User: The target is a bacterial ArsR family transcriptional regulator.

Target sequence: MDYENAAELLKIMGHPTRLRILMHLKNENKCVKNIWESLSLPQANVSQHLILMKNKGILNSERKGSQICYFLNNKSVMNILKYLEGGSDGLNP

Starting nanobody, numbered sequentially: QVQLQESGGGLVQAGGSLRLSCAASGSISDDDVVGWYRQAPGKQREFVAISINEIIEYAGSVKGRFTISRDNAKNTVYLQMNSLEPEDTAVYYCNVLIGTPSYWGQGTQVTVSA

Co-folded model of the target and the binder:
């Protein structure tokens, strides 16, 4: 295991807004407008978190017309999100 | 605790240029997210330009006219605004995300007259 890379990954994921964005992108690509509208968050908050996660290799992006659309392309992040989702059902000790 | 101070705003005629500066009281590195946002009267604050390392993104309405840059040795972020239009009239805010905390400046007024 590359512990430095793993620690950095967990550190970046360890923010409530970034987790909400990641859960939103887990199943489908979304453009910036759709993300901040769906989360009811200011565009400023969403944009800064998106570019940070792109810089760290968690997300990738492409421009579609006047919009920038993001997608989750990190397998470790996907697996962590699936684990967290399963563990949050409130019935597991 | 980082404090940000914007300057360089003012009144300019359409087609003109302005350069905004944002001085930070602490160190800014290439790994920190820096950005410019603006808020026109009666509207939500919207993103203008944002950058981390070699990645730069602009709002579609300003792409090709505005340029974000930074000088980390001076802890300063810049926004060069060319071909200004009345629709660019707003209070412009500097923003820096350093790890978890996000810091904002007080804003500088930009007014573009027809």
């Amino acid at each position: 295991m590359d512990y430095e890379n793993a620690a950095e990954l967990l550190k970046i994921m360890g923010h409530p807004t970034r987790l909400r964005i990641l859960m939103h992108l887990k199943n489908e690509n979304k453009c910036v407008k759709n993300i901040w509208e769906s989360l009811s968050l200011p565009q400023a908050n969403v944009s800064q978190h998106l570019i940070l996660m792109k810089n760290k290799g968690i997300l990738n992006s492409e421009r579609k017309g006047s919009q920038i659309c993001y997608f989750l392309n990190n397998k470790s992040v996907m697996n962590i999100l699936k684990y967290l989702e399963g563990g949050s059902d409130g019935l597991n000790p | 605790q980082v404090q940000l101070q914007e300057s360089g705003g003012g009144l300019v005629q359409a087609g003109g240029s302005l350069r905004l500066s944002c001085a930070a009281s602490g160190s800014i590195s290439d790994d920190d997210v820096v950005g410019w946002y603006r808020q026109a009267p009666g509207k939500q604050r919207e993103f203008v330009a944002i950058s981390i390392n070699e990645i730069i993104e602009y709002a579609g309405s300003v792409k090709g006219r505005f340029t974000i840059s930074r000088d980390n040795a001076k802890n300063t972020v810049y926004l060069q605004m060319n071909s200004l239009e009345p629709e660019d009239t707003a209070v412009y805010y500097c923003n820096v995300l350093i790890g978890t905390p996000s810091y904002w400046g007080q804003g500088t007024q930009v007014t573009v007259s027809a």

Advisor: All structures and binding effects here come from computation, not measurement.

User: What is your best estimate of how the binder mutations Y58→D + T100→D affect binding?

Advisor: They strengthen it, by this estimate. Both original residues only graze the target. In CDR2, D58 forms a salt bridge and backbone hydrogen bond with target R63; in CDR3, D100 hydrogen-bonds to target H15. Binder E57 also gains a hydrogen bond to target S61. Either mutation could be responsible, and this variant becomes the template.

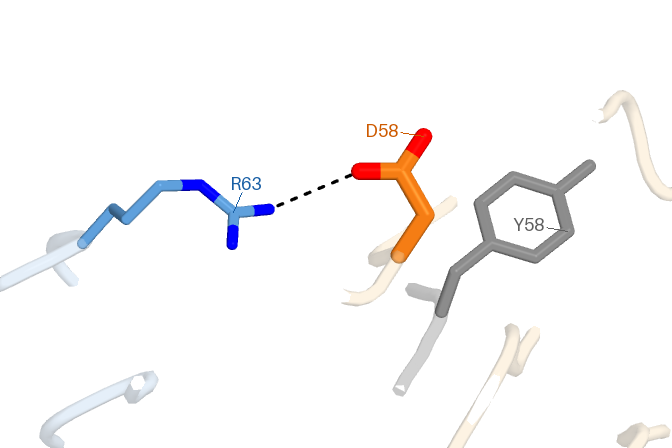
Y58→D beside target R63, with the old side chain gray, the new one orange and the target blue. Throughout, dashed lines are the polar contacts of just the one model drawn; the description keeps to bonds found in a majority of the models.

User: Does D58→Y + S102→T compromise binding relative to the template?

Advisor: Yes, predicted binding falls. Y58 keeps the backbone bond to target R63 but loses the salt bridge, a possible cause. In CDR3, T102 hydrogen-bonds to target Q48 as serine does. The template stays.

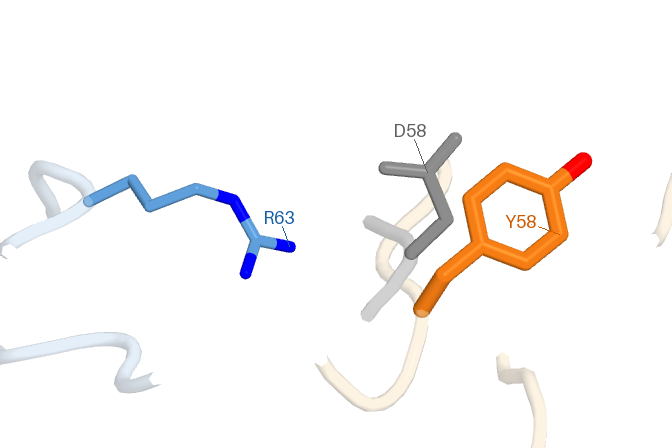
D58→Y beside target R63.

User: Rate N53→L: helps, hurts, or neutral?

Advisor: It hurts badly in the prediction. N53 in CDR2 hydrogen-bonds to target N55, which leucine's side chain cannot do. The variant has no reliable placement, so its contacts are unknown.

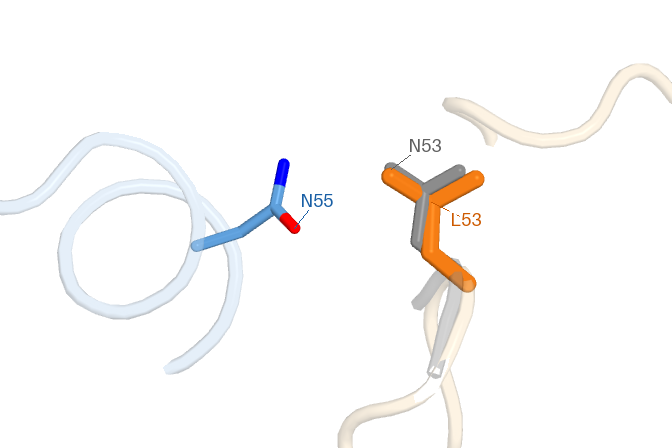
N53→L overlaid on the template's pose, near target N55.

User: Explain what N95→R does to binding.

Advisor: It severely impairs predicted binding. N95 in CDR3 hydrogen-bonds to target Q48. No dependable complex emerges with arginine, which may be too long for this spot.

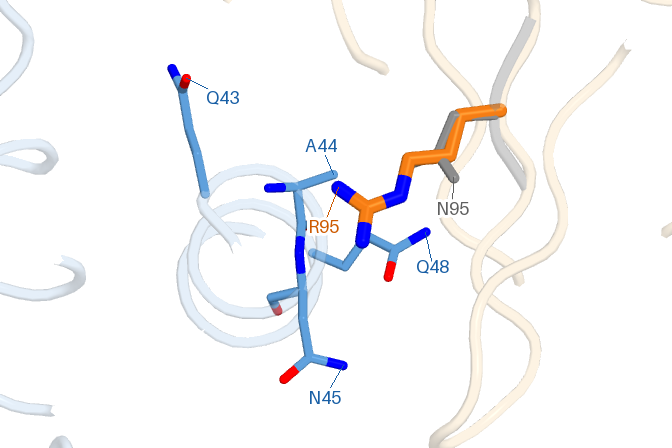
N95→R overlaid on the template's pose, near target Q43, A44, N45 and Q48.

User: Would you expect I52→V + E57→I + D100→L to strengthen, weaken or preserve binding?

Advisor: Weaken it greatly, by this estimate. Binder I52 rests against target I51, L52 and N55. Binder E57 forms a salt bridge with target K54, hydrogen-bonds to S61 and Y70, and touches I51 and I68. Hydrophobic replacements cannot supply those polar bonds or D100's bond to target H15. The pose becomes uncertain, and no single mutation can be blamed.

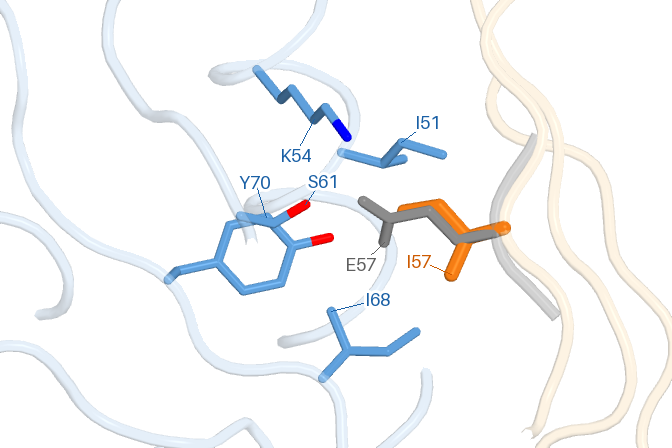
E57→I overlaid on the template's pose, near target I51, K54, S61, I68 and Y70.

User: Does I52→T + D58→P compromise binding?

Advisor: Yes, heavily, with no trustworthy pose predicted. Threonine brings a hydroxyl to a largely hydrophobic contact, while proline removes the charge facing target R63 and constrains the backbone. Either could matter.

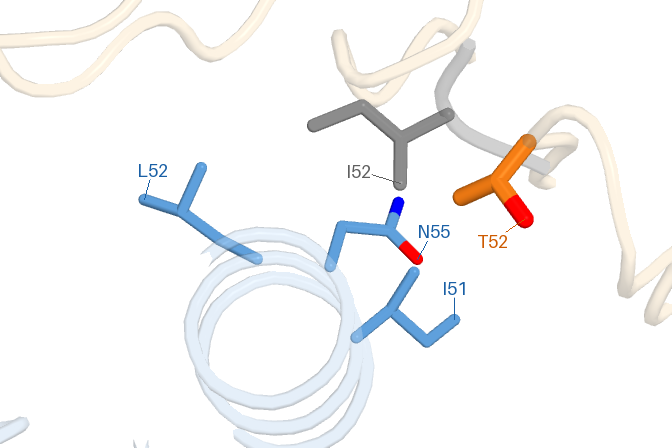
I52→T near target I51, L52 and N55.

User: How would you rate E57→M + D100→Q?

Advisor: The pair is predicted to hurt badly, leaving the placement unresolved. Methionine cannot reproduce E57's polar bonds, whereas glutamine could in principle still bond to target H15. That suggests position 57, without isolating it.

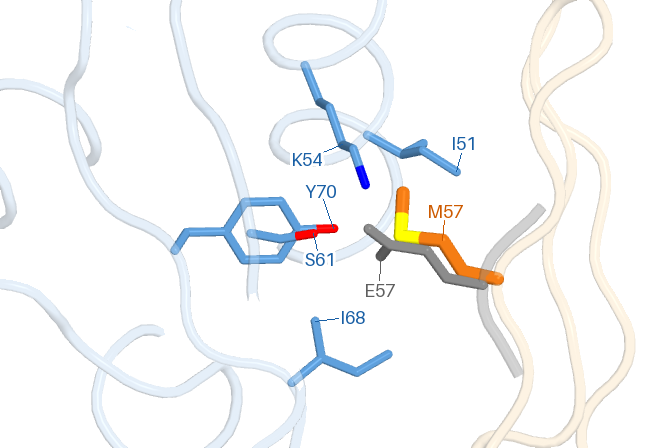
E57→M overlaid on the template's pose, near target I51, K54, S61, I68 and Y70.

User: What does I55→S do to binding?

Advisor: It impairs modelled binding. Binder I55, in CDR2, lies against target I51, K54 and N55. Serine keeps the I51 contact and hydrogen-bonds to target N55 but loses K54. The new bond perhaps fails to repay the lost surface.

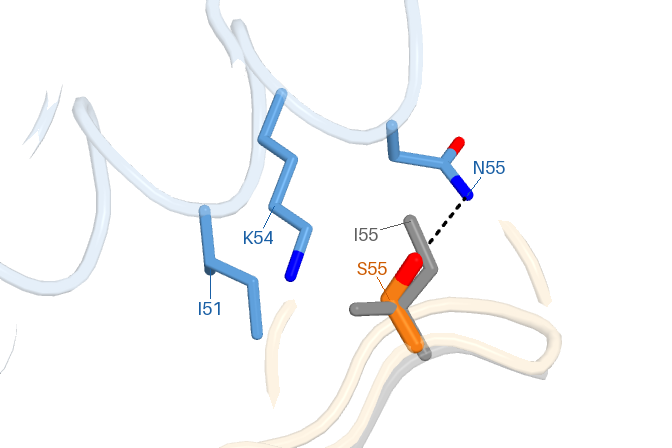
I55→S near target I51, K54 and N55.

User: What is your estimate for I55→N + D58→Y + P101→V?

Advisor: Stronger binding, by this estimate. Asparagine touches target I51 and hydrogen-bonds to target N55, much like serine. Y58 gives up the salt bridge to target R63 but keeps the backbone bond. Neither proline nor valine at 101 makes lasting target contact, yet neighboring D100 now leans against target H15 and gains a salt bridge with R18. Removing proline may let CDR3 adjust, though no mutation is isolated. This becomes the template.

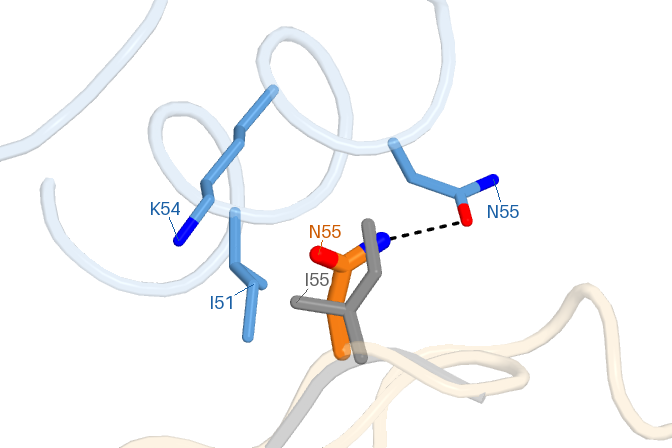
I55→N near target I51, K54 and N55.

User: Does V33→L + I52→F + S102→A compromise binding relative to this template?

Advisor: Yes, predicted binding drops steeply, with no credible pose. V33, in CDR1, nestles against target Q48 and I51. Larger residues there and at binder position 52 may crowd the target helix, and alanine lacks serine's hydroxyl for bonding to Q48.

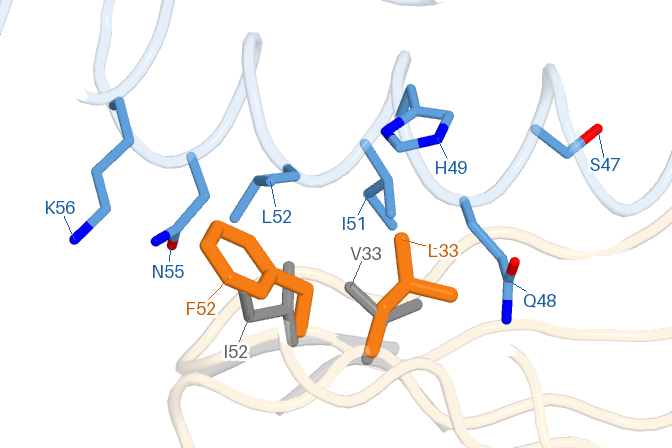
I52→F and V33→L overlaid on the template's pose, near target Q48, I51, L52 and N55.

User: Rate D100→Y: helps, hurts, or neutral?

Advisor: It hurts, in the prediction. Tyrosine reaches target E8, K11, I12 and L52, with a hydrogen bond to E8 and a backbone bond to R18. Binder D31 gains a salt bridge with target K56. However, the R18 salt bridge and H15 contact disappear, as does binder Y58's bond to target R63. Those losses apparently outweigh the broader contact.

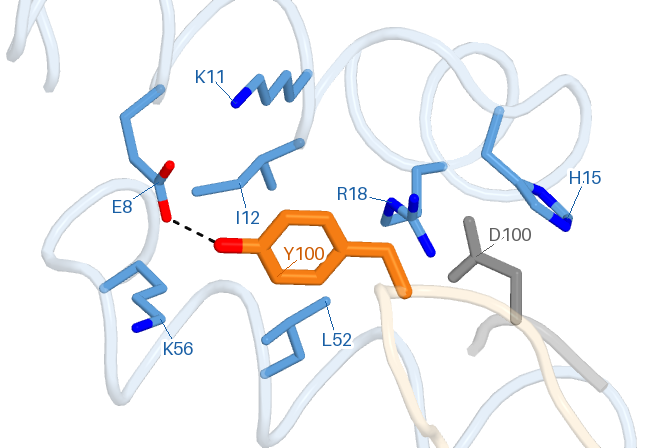
D100→Y near target E8, K11, I12, H15, R18 and L52.

User: Explain what I52→L + V96→A + S102→K does to binding.

Advisor: It greatly impairs predicted binding, and no convincing complex forms. Leucine reshapes the contact with target I51 and L52. Alanine shrinks a CDR3 residue whose backbone bonds to target Q48, and lysine puts a long, charged chain beside Q48. Their effects cannot be separated.

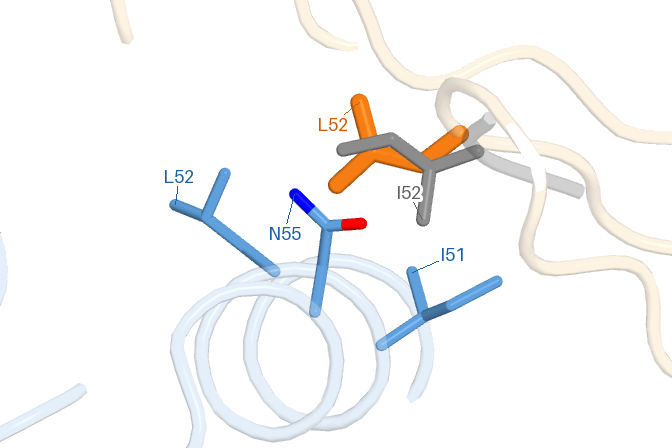
I52→L near target I51, L52 and N55.

User: Would N95→V strengthen, weaken or preserve binding?

Advisor: Weaken it sharply, by this estimate. Valine still touches target Q48 but no longer hydrogen-bonds to it. Together with the arginine result, this suggests a preference for a compact polar residue, though the contacts hardly explain so large a drop.

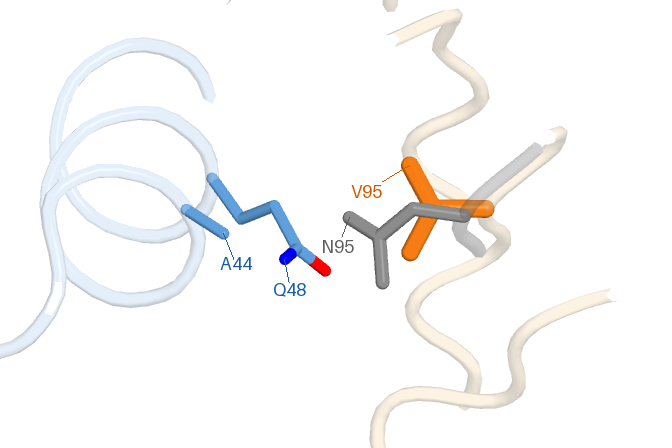
N95→V near target A44 and Q48.

User: Does S102→T alone compromise binding?

Advisor: No, it is a predicted improvement. Threonine keeps the hydrogen bond to target Q48 and also presses against it, plausibly through its extra methyl group. Binder K63 gains contact with target R63, while binder N95 loses its Q48 bond, so that bond seems dispensable here. The earlier decline with T102 may reflect its pairing with D58→Y or the different template. This variant becomes the template.

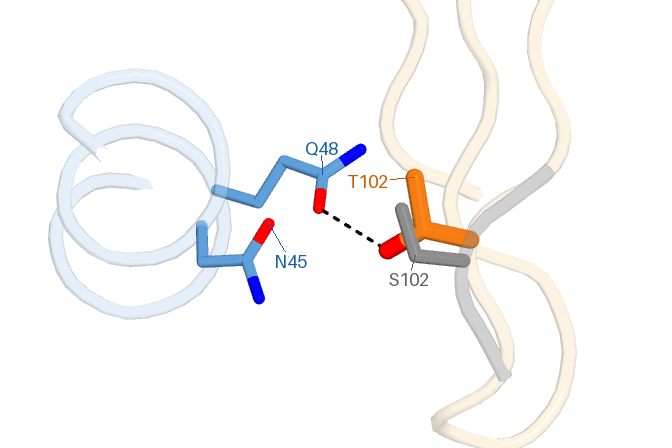
S102→T near target N45 and Q48.

User: How would you rate N53→P + E57→L?

Advisor: The pair hurts badly in the prediction, and the pose is unreliable. Neither new side chain can recreate the polar bonds to target N55, K54, S61 and Y70, and proline may also distort CDR2.

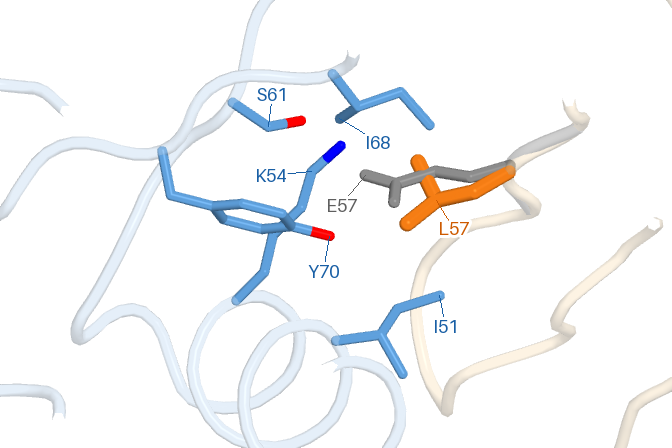
E57→L overlaid on the template's pose, near target I51, K54, S61, I68 and Y70.

User: What does V33→D + L97→T do to binding?

Advisor: It severely impairs predicted binding, leaving no well-defined pose. Aspartate would put a charge beside hydrophobic target I51, and threonine would shrink the surface that L97, in CDR3, offers target Q48. Either may contribute.

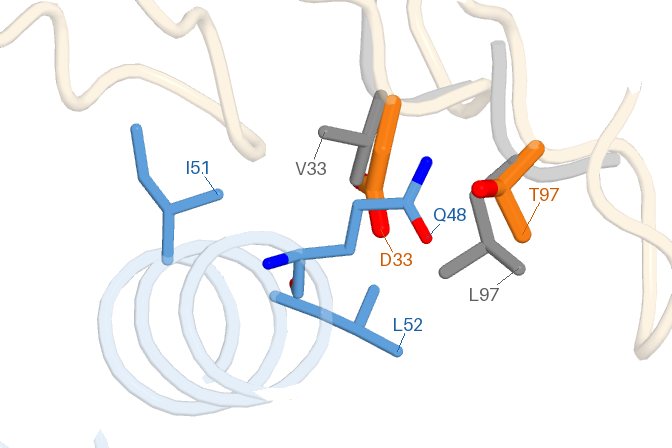
V33→D and L97→T overlaid on the template's pose, near target Q48, I51 and L52.

User: Which design comes out best, and what does this target want?

Advisor: The best carries I55→N + T100→D + P101→V + S102→T, with Y58 restored: QVQLQESGGGLVQAGGSLRLSCAASGSISDDDVVGWYRQAPGKQREFVAISINENIEYAGSVKGRFTISRDNAKNTVYLQMNSLEPEDTAVYYCNVLIGDVTYWGQGTQVTVSA

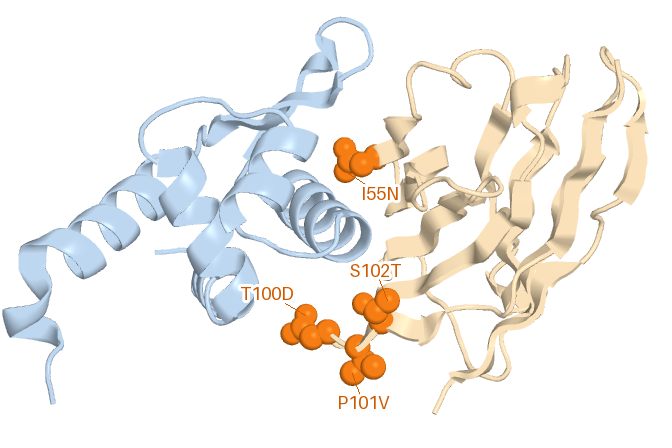
The final complex, target pale blue and binder pale orange, with side chains that differ from the start as orange spheres.

Its predicted binding is far better than the starting design's, with moderate confidence in the interface.

The predictions favor hydrophobic binder residues along the target helix spanning A44 to N55: V33, I50, I52 and L97, with framework Y37 and W104 against target A44. Around them, they favor N53 bonding to target N55, E57 engaging target K54, S61 and Y70, an acidic D100 beside target H15 and R18, and N95 and T102 near target Q48. Binder position 55 accepts asparagine, and 58 can be aspartate or tyrosine.

They disfavor leucine at 53, arginine or valine at 95, serine at 55 and tyrosine at 100. Every variant altering binder V33, I52 or E57 also fares far worse, though always with other mutations present, so the case for keeping each is less direct.